Mutating a minibinder against a Nitrospirota HMA domain-containing protein

An arginine projecting from a strand marked the binding site on this target, an HMA domain-containing protein from a Nitrospirota bacterium. It offered a charged tip for salt bridges and a long stem for packing.

Target sequence: MALTVGLAVFQPAGASHAAMERVPVMLTGPGCDTHENELSKALLTLQGVNAAHFHRIPDHVLVDITVGMITPEELVQHLNTAATSWQCRAEIMQSCITAPPAPQTRKDAP

Starting sequence of the 70-residue minibinder: SYIIEQLKRYFEKYRNRMSEEDRKMMYKLLFIMEEAKRLAEEPEAYLQNDEFQDAKFYAPYLIMKAMKNQ

Here is the predicted structure of the unmutated complex.
């Protein structure tokens, strides 16, 4: 067991460690479904990626990362390095609907 | 919560462009978010709830799909 048995000797600065963030990644292209296992494997080999949840949202993978070990931008860059050969493109889903309060929300929100 | 209120406002604005299936999903997602908030032991604990986080990303997807209206 990577977390508790043979590997615990050199990694337990904390249990499952720092704060986790769920990153919504949009997947576009005909190869995203046919190469899902390859995409999952590519994601899970990255340091700081703890889980990849397919099929929670159509055309998305929700990726759980450890804050500070990898950024959402690095995640997508690494994923696209592999995904392009499978006719699949990844990008961070950006949404102004759930953005933090900012000047734009003052204009759009009552 | 700001997130839930924002999603409700957008849902009301665009609900007529949604399929019946997508409207049903929106009601389900909003219910999930409200329940996570209601059941939370602390005022902001719901923000880390797994089902809340899924709904937080799924609901905007449905609204943006409706905004594109075909």
């Amino acid at each position: 067991m990577a977390l508790t048995v043979g590997l615990a000797v050199f990694q337990p600065a904390g249990a499952s460690h720092a704060a986790m963030e769920r990153v919504p990644v949009m997947l576009t292209g005909p190869g995203c479904d046919t190469h899902e296992n390859e995409l999952s494997k590519a994601l899970l080999t990255l340091q700081g990626v703890n889980a990849a949840h397919f099929h929670r949202i159509p055309d998305h993978v929700l990726v759980d990362i450890t804050v500070g070990m990898i950024t959402p931008e690095e995640l997508v860059q690494h994923l696209n390095t592999a995904a392009t050969s499978w006719q699949c493109r990844a990008e961070i889903m950006q949404s102004c609907i759930t953005a933090p309060p900012a000047p734009q929300t003052r204009k759009d929100a009552p | 919560s700001y997130i839930i209120e924002q999603l409700k406002r957008y849902f009301e604005k665009y609900r007529n462009r949604m399929s019946e299936e997508d409207r049903k999903m929106m009601y389900k997602l909003l219910f999930i978010m409200e329940e996570a908030k209601r059941l939370a032991e602390e005022p902001e604990a719901y923000l880390q709830n797994d089902e809340f986080q899924d709904a937080k990303f799924y609901a905007p997807y449905l609204i943006m799909k409706a905004m594109k209206n075909q």

All structures and binding effects described here were predicted by computer rather than measured.

The binder initially relied mostly on helix 4, where D50 and D54 paired with that arginine, target R22, and with target R56. Binder F57 lay against target strand residues, while binder Y58 and Y61 covered the target's I57 and P58. Each candidate was built on the template, meaning the best design so far, and only improvements were carried forward.

The first candidate carried Y58M, replacing a helix 4 tyrosine that rested on target loop residues I57 and P58. The variant showed essentially unchanged predicted binding. Methionine reached both residues, suggesting that a flexible nonpolar chain could stand in for the ring.

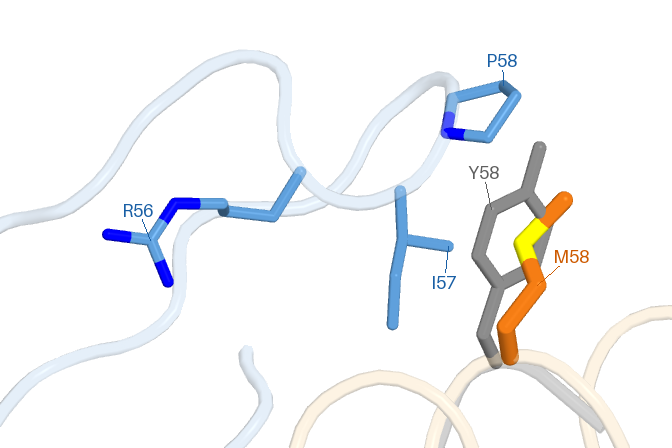
Y58M, with the old side chain gray, the new one orange, and target R56, I57 and P58 blue. Each close-up shows one of several predicted models, with close polar atoms joined by dashes; a bond that most other predictions lack is treated as absent in the text.

Y2L replaced a helix 1 tyrosine lying against target P101. Under this mutation, predicted affinity hardly moved. Leucine found no lasting partner, so the proline contact seemed dispensable.

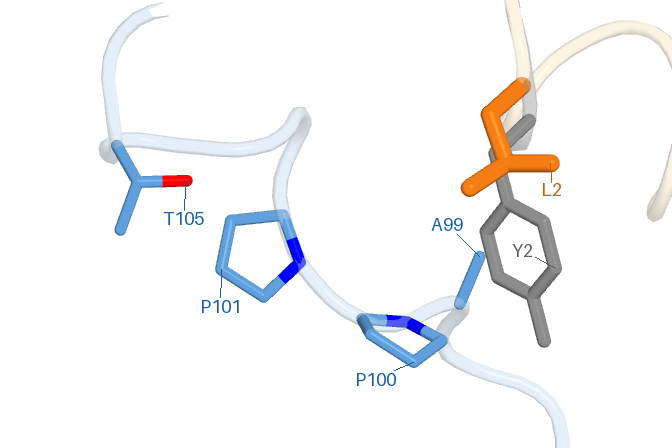
Y2L beside target A99, P100 and P101.

M64W enlarged a helix 4 methionine that only grazed target Q94, S95 and I97. In terms of predicted binding, it was an improvement, and it became the template. The binder shifted, with W64 settling on target M26 and binder Y61 reaching target M93. The broad indole probably offered methionine a better hydrophobic surface.

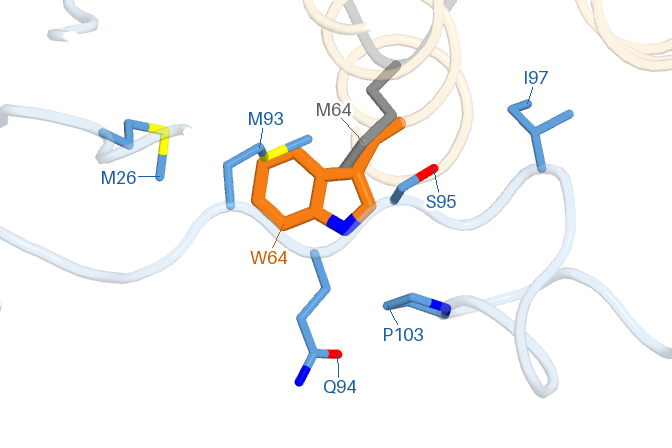
M64W among target M26, M93, Q94, S95 and I97.

Q6Y+Y14Q changed helix 1, where Q6 brushed target I97 and Y14 had no regular target partner. The variant showed greatly reduced predicted binding. It could not be placed reliably on the target, leaving each mutation's share unclear.

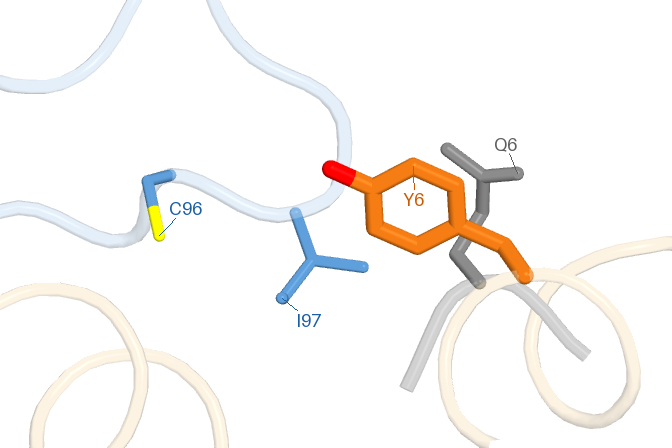
Q6Y overlaid on the template's pose, near target C96 and I97.

Y2Q+Y58F altered binder Y2, by now without a stable contact, and removed the hydroxyl from the ring covering target I57 and P58. Under this pair, computed affinity moved downward. F58 kept both partners and Q2 skimmed target Q104, so the contacts did not explain the loss.

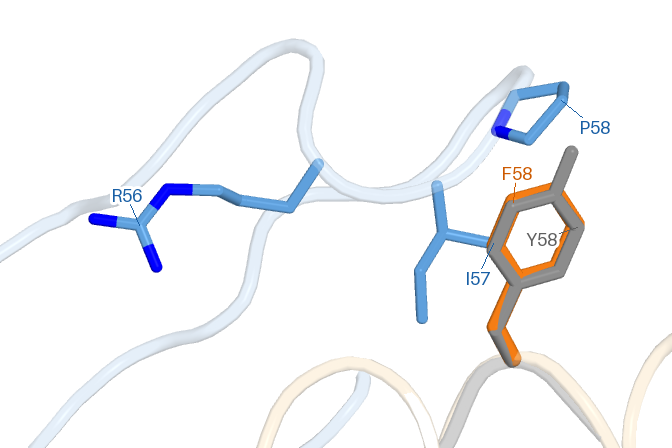
Y58F near target R56, I57 and P58, with the template overlaid on the new pose.

E44G removed a helix 3 side chain that did not engage the target. For predicted binding, it was neither a gain nor a loss. Glycine made no contact either, and binder P60 left target I97 at no evident cost.

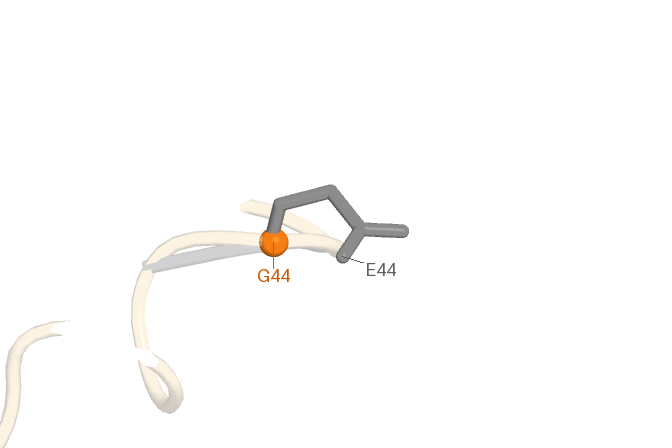
E44G, with no target residue close enough to draw.

Y10V+W64I shrank the helix 1 tyrosine on target I97 and the tryptophan on target M26. The variant showed sharply reduced binding in the prediction, with no dependable placement. Short, beta-branched side chains may have lacked reach or suited the helices poorly.

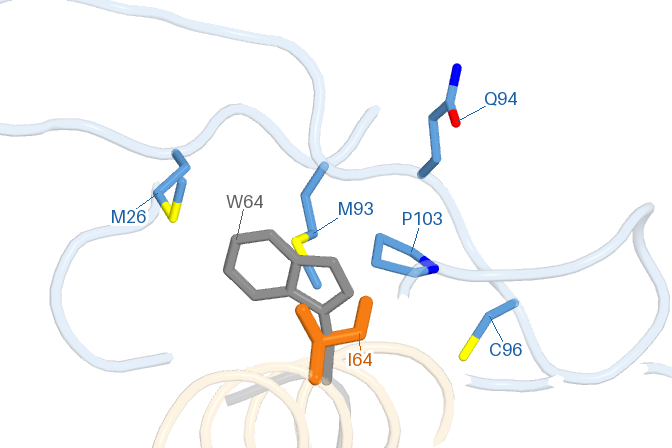
W64I overlaid on the template's pose, near target M26 and M93.

Y14Q+M67F changed the noncontacting binder Y14 and a helix 4 methionine resting on target C96. Under these mutations, predicted affinity fell steeply. No credible complex emerged, and the phenylalanine could not be judged apart from Y14Q.

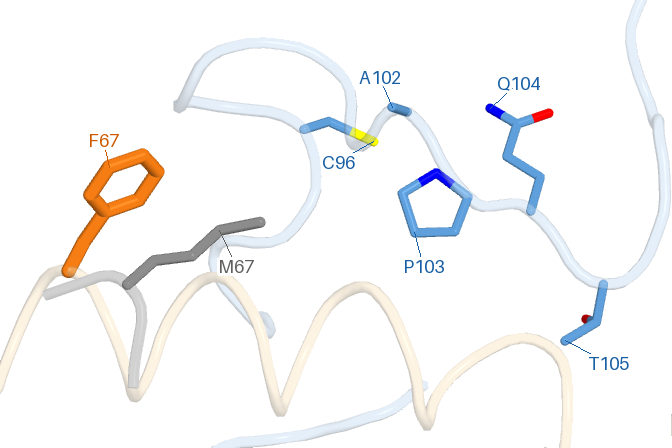
M67F near target C96, A102 and P103.

Y14N changed only that helix 1 tyrosine, which had no persistent target contact. In terms of modelled binding, it was a large step backward. The binder's placement became uncertain. Interface contacts offered no explanation, but the ring may have supported the binder's own fold.

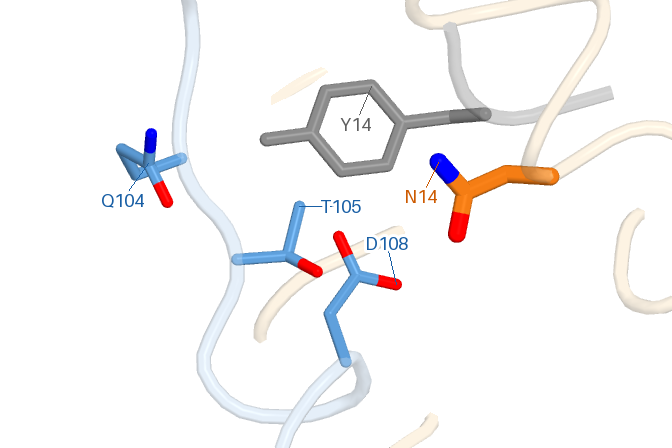
Y14N with target Q104, T105 and D108.

K28R exchanged a helix 2 lysine that lacked a target partner. The variant showed about the same predicted binding. Arginine kept the charge and likewise stayed out of the interface, which probably explained the tolerance.

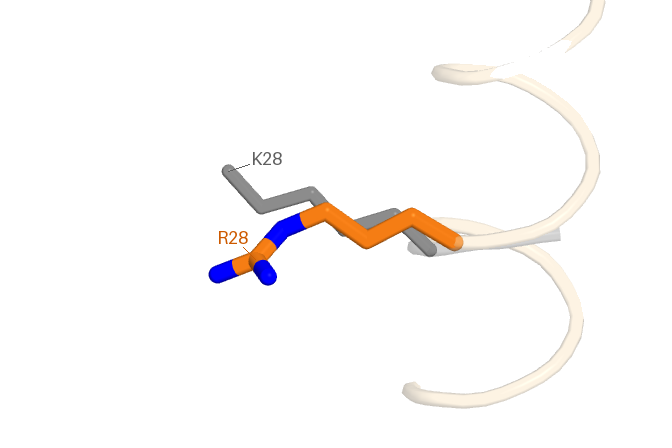
K28R, with no target residue within drawing range.

Y2F+Y61L changed the unengaged binder Y2 and the helix 4 tyrosine spanning target I57, H60 and M93. Under this pair, expected affinity dropped far, and no trustworthy arrangement remained. Losing the ring at 61 was a plausible cause, though it was not isolated.

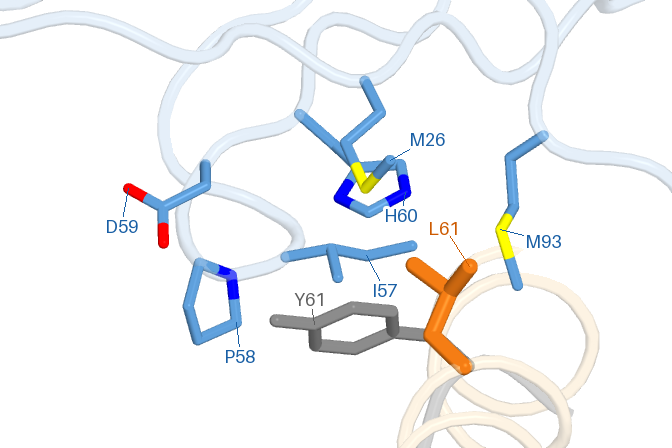
Y61L overlaid on the template's pose, near target I57, H60 and M93.

Q53A+F57L altered helix 4, where Q53 lightly touched target R22 and F57 covered target R22, P24 and L62. In predicted binding, it was a step backward. A53 lost its contact, while L57 kept the same partners, perhaps covering them less fully than a flat ring.

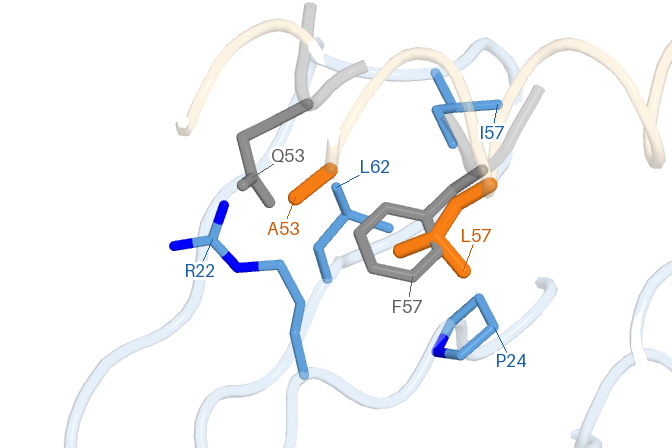
Q53A+F57L beside target R22, P24 and L62.

D54Y+Y61H replaced the aspartate salt-bridged to target R56 and the tyrosine on target I57, H60 and M93. The variant showed much weaker predicted binding and no reliable docking. Removing the charge, making the ring smaller and more polar, or both could have been responsible.

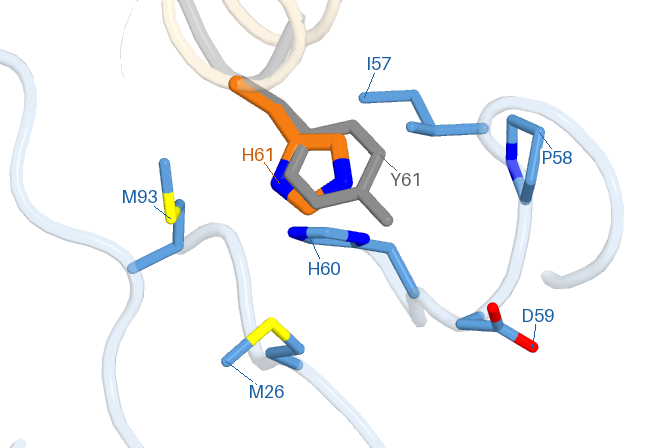
Y61H overlaid on the template's pose, near target I57, H60 and M93.

Y14S put serine at the helix 1 position where tyrosine held no steady target contact. Under Y14S, computed affinity moved far downward, leaving the pose unresolved. As with asparagine, a small polar residue may have failed to replace the ring's packing within the binder.

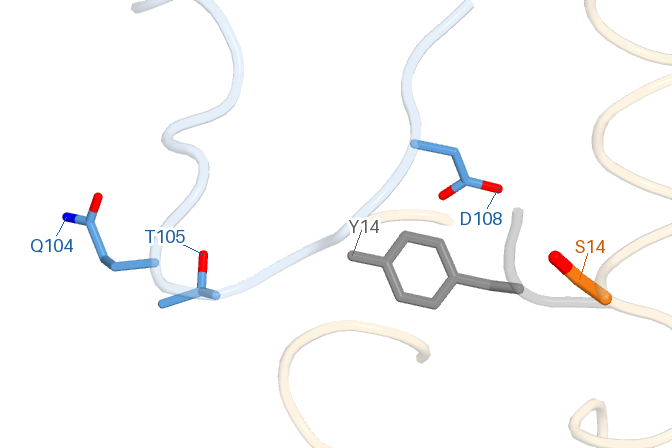
Y14S with target Q104, T105 and D108.

Y10L+P60N replaced a helix 1 tyrosine and a helix 4 proline, both against target I97. In terms of predicted binding, it was a large improvement, and it became the template. L10 met target C96, while N60 nestled against target M93, S95 and C96 and hydrogen-bonded to the backbone of Q94 and C96. Binder Y2 gained backbone hydrogen bonds to target T98 and A99 and rested on P100, although binder D54, F57 and Y61 each lost some packing. An amide can both donate and accept hydrogen bonds, which probably suited the exposed loop backbone, and removing proline may have relaxed the helix. Neither mutation could be credited alone.

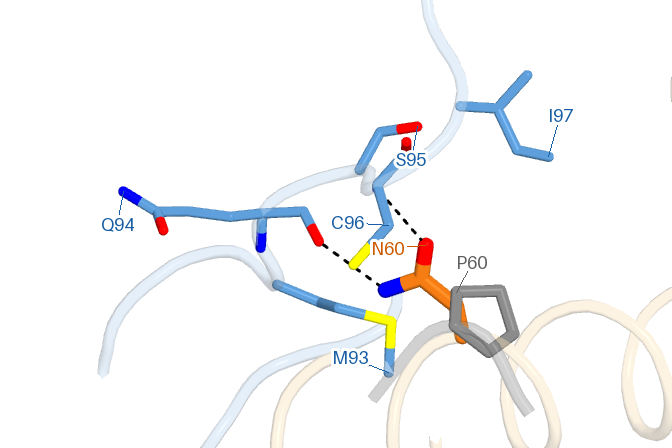
P60N beside target M93, Q94, S95, C96 and I97.

F57K+I63V changed the phenylalanine on target R22, P24 and M93 and a helix 4 isoleucine on target C96. The variant showed severely reduced predicted binding, with no convincing bound position. Lysine may have repelled target R22, while valine may have loosened the cysteine contact.

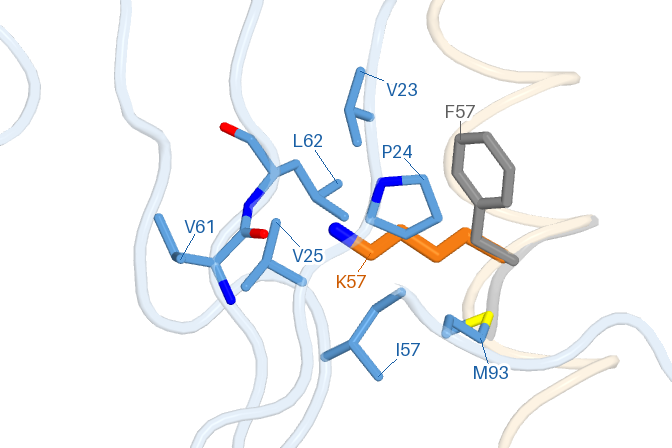
F57K overlaid on the template's pose, near target P24, L62 and M93.

N60D+M67K placed charges at the asparagine bonded to the target's Q94 and C96 backbone and at the methionine on target C96. Under this pair, predicted affinity declined. D60 hydrogen-bonded to target S95 and the C96 backbone but lost Q94, and K67 scarcely reached C96. Binder Q6 took over from Y2 in bonding to target T98. The missing amide donor or the thinner hydrophobic cover could have explained the decline.

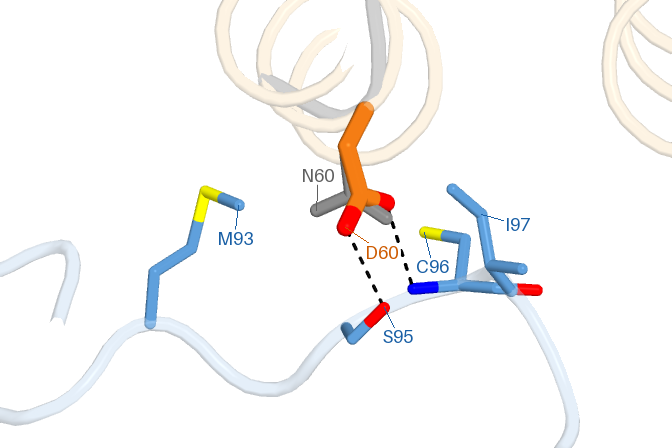
N60D near target M93, S95, C96 and I97, with the template overlaid on the new pose.

F57L, this time alone, replaced the ring on target R22, P24 and M93. For modelled binding, it was a step back from the template. Leucine kept R22 and P24 but traded M93 for L62, and binder N60 also lost M93. A new salt bridge from binder D50 to target R56 apparently could not make up for the aromatic surface.

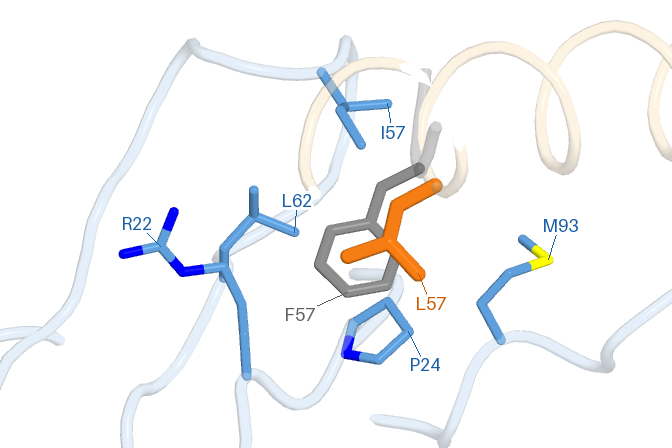
F57L among target R22, P24, L62 and M93.

Y61S shortened the tyrosine lying across target I57, P58 and H60. The variant showed reduced predicted binding. Serine only grazed target I57, H60 and M93, binder W64 moved from target M26 to Q94, and binder M67 left target C96. The tyrosine therefore seemed to help position its neighbours.

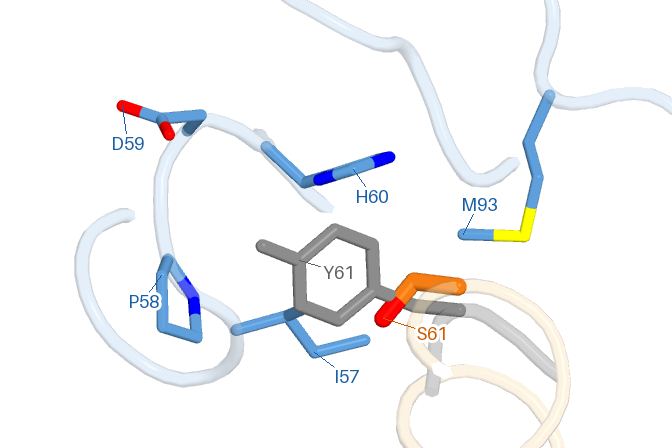
Y61S near target I57, P58, H60 and M93.

The best design overall carried Y10L+P60N+M64W. It was predicted to bind far better than the start, with a confidently modelled interface.

Final sequence: SYIIEQLKRLFEKYRNRMSEEDRKMMYKLLFIMEEAKRLAEEPEAYLQNDEFQDAKFYANYLIWKAMKNQ

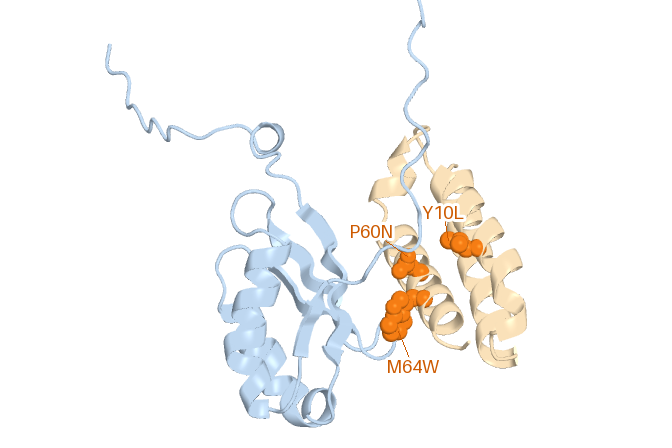
The final complex, with the target pale blue, the binder pale orange, and the Y10L, P60N and M64W side chains as orange spheres.

For this target, the predictions favored a binder whose helix 4 combined acids, aromatics and an amide. Binder D50 and D54 complemented the target's R22 and R56. Large rings suited binder F57 on target R22, P24 and M93, Y61 on target I57, P58 and H60, and W64 on target M26, while position 58 also accepted methionine. Along the target's C96 loop, the favored combination was binder N60 for backbone hydrogen bonds and nonpolar L10, I63 and M67 around the cysteine, with Y2 bonding to the backbone farther along.

The predictions argued against shrinking binder F57 or Y61 and, on evidence from paired mutations only, against shrinking W64, removing the acid at 54 or adding charges at 57, 60 and 67. They also favored keeping binder Y14 over small polar replacements, even though it made no steady contact with the target.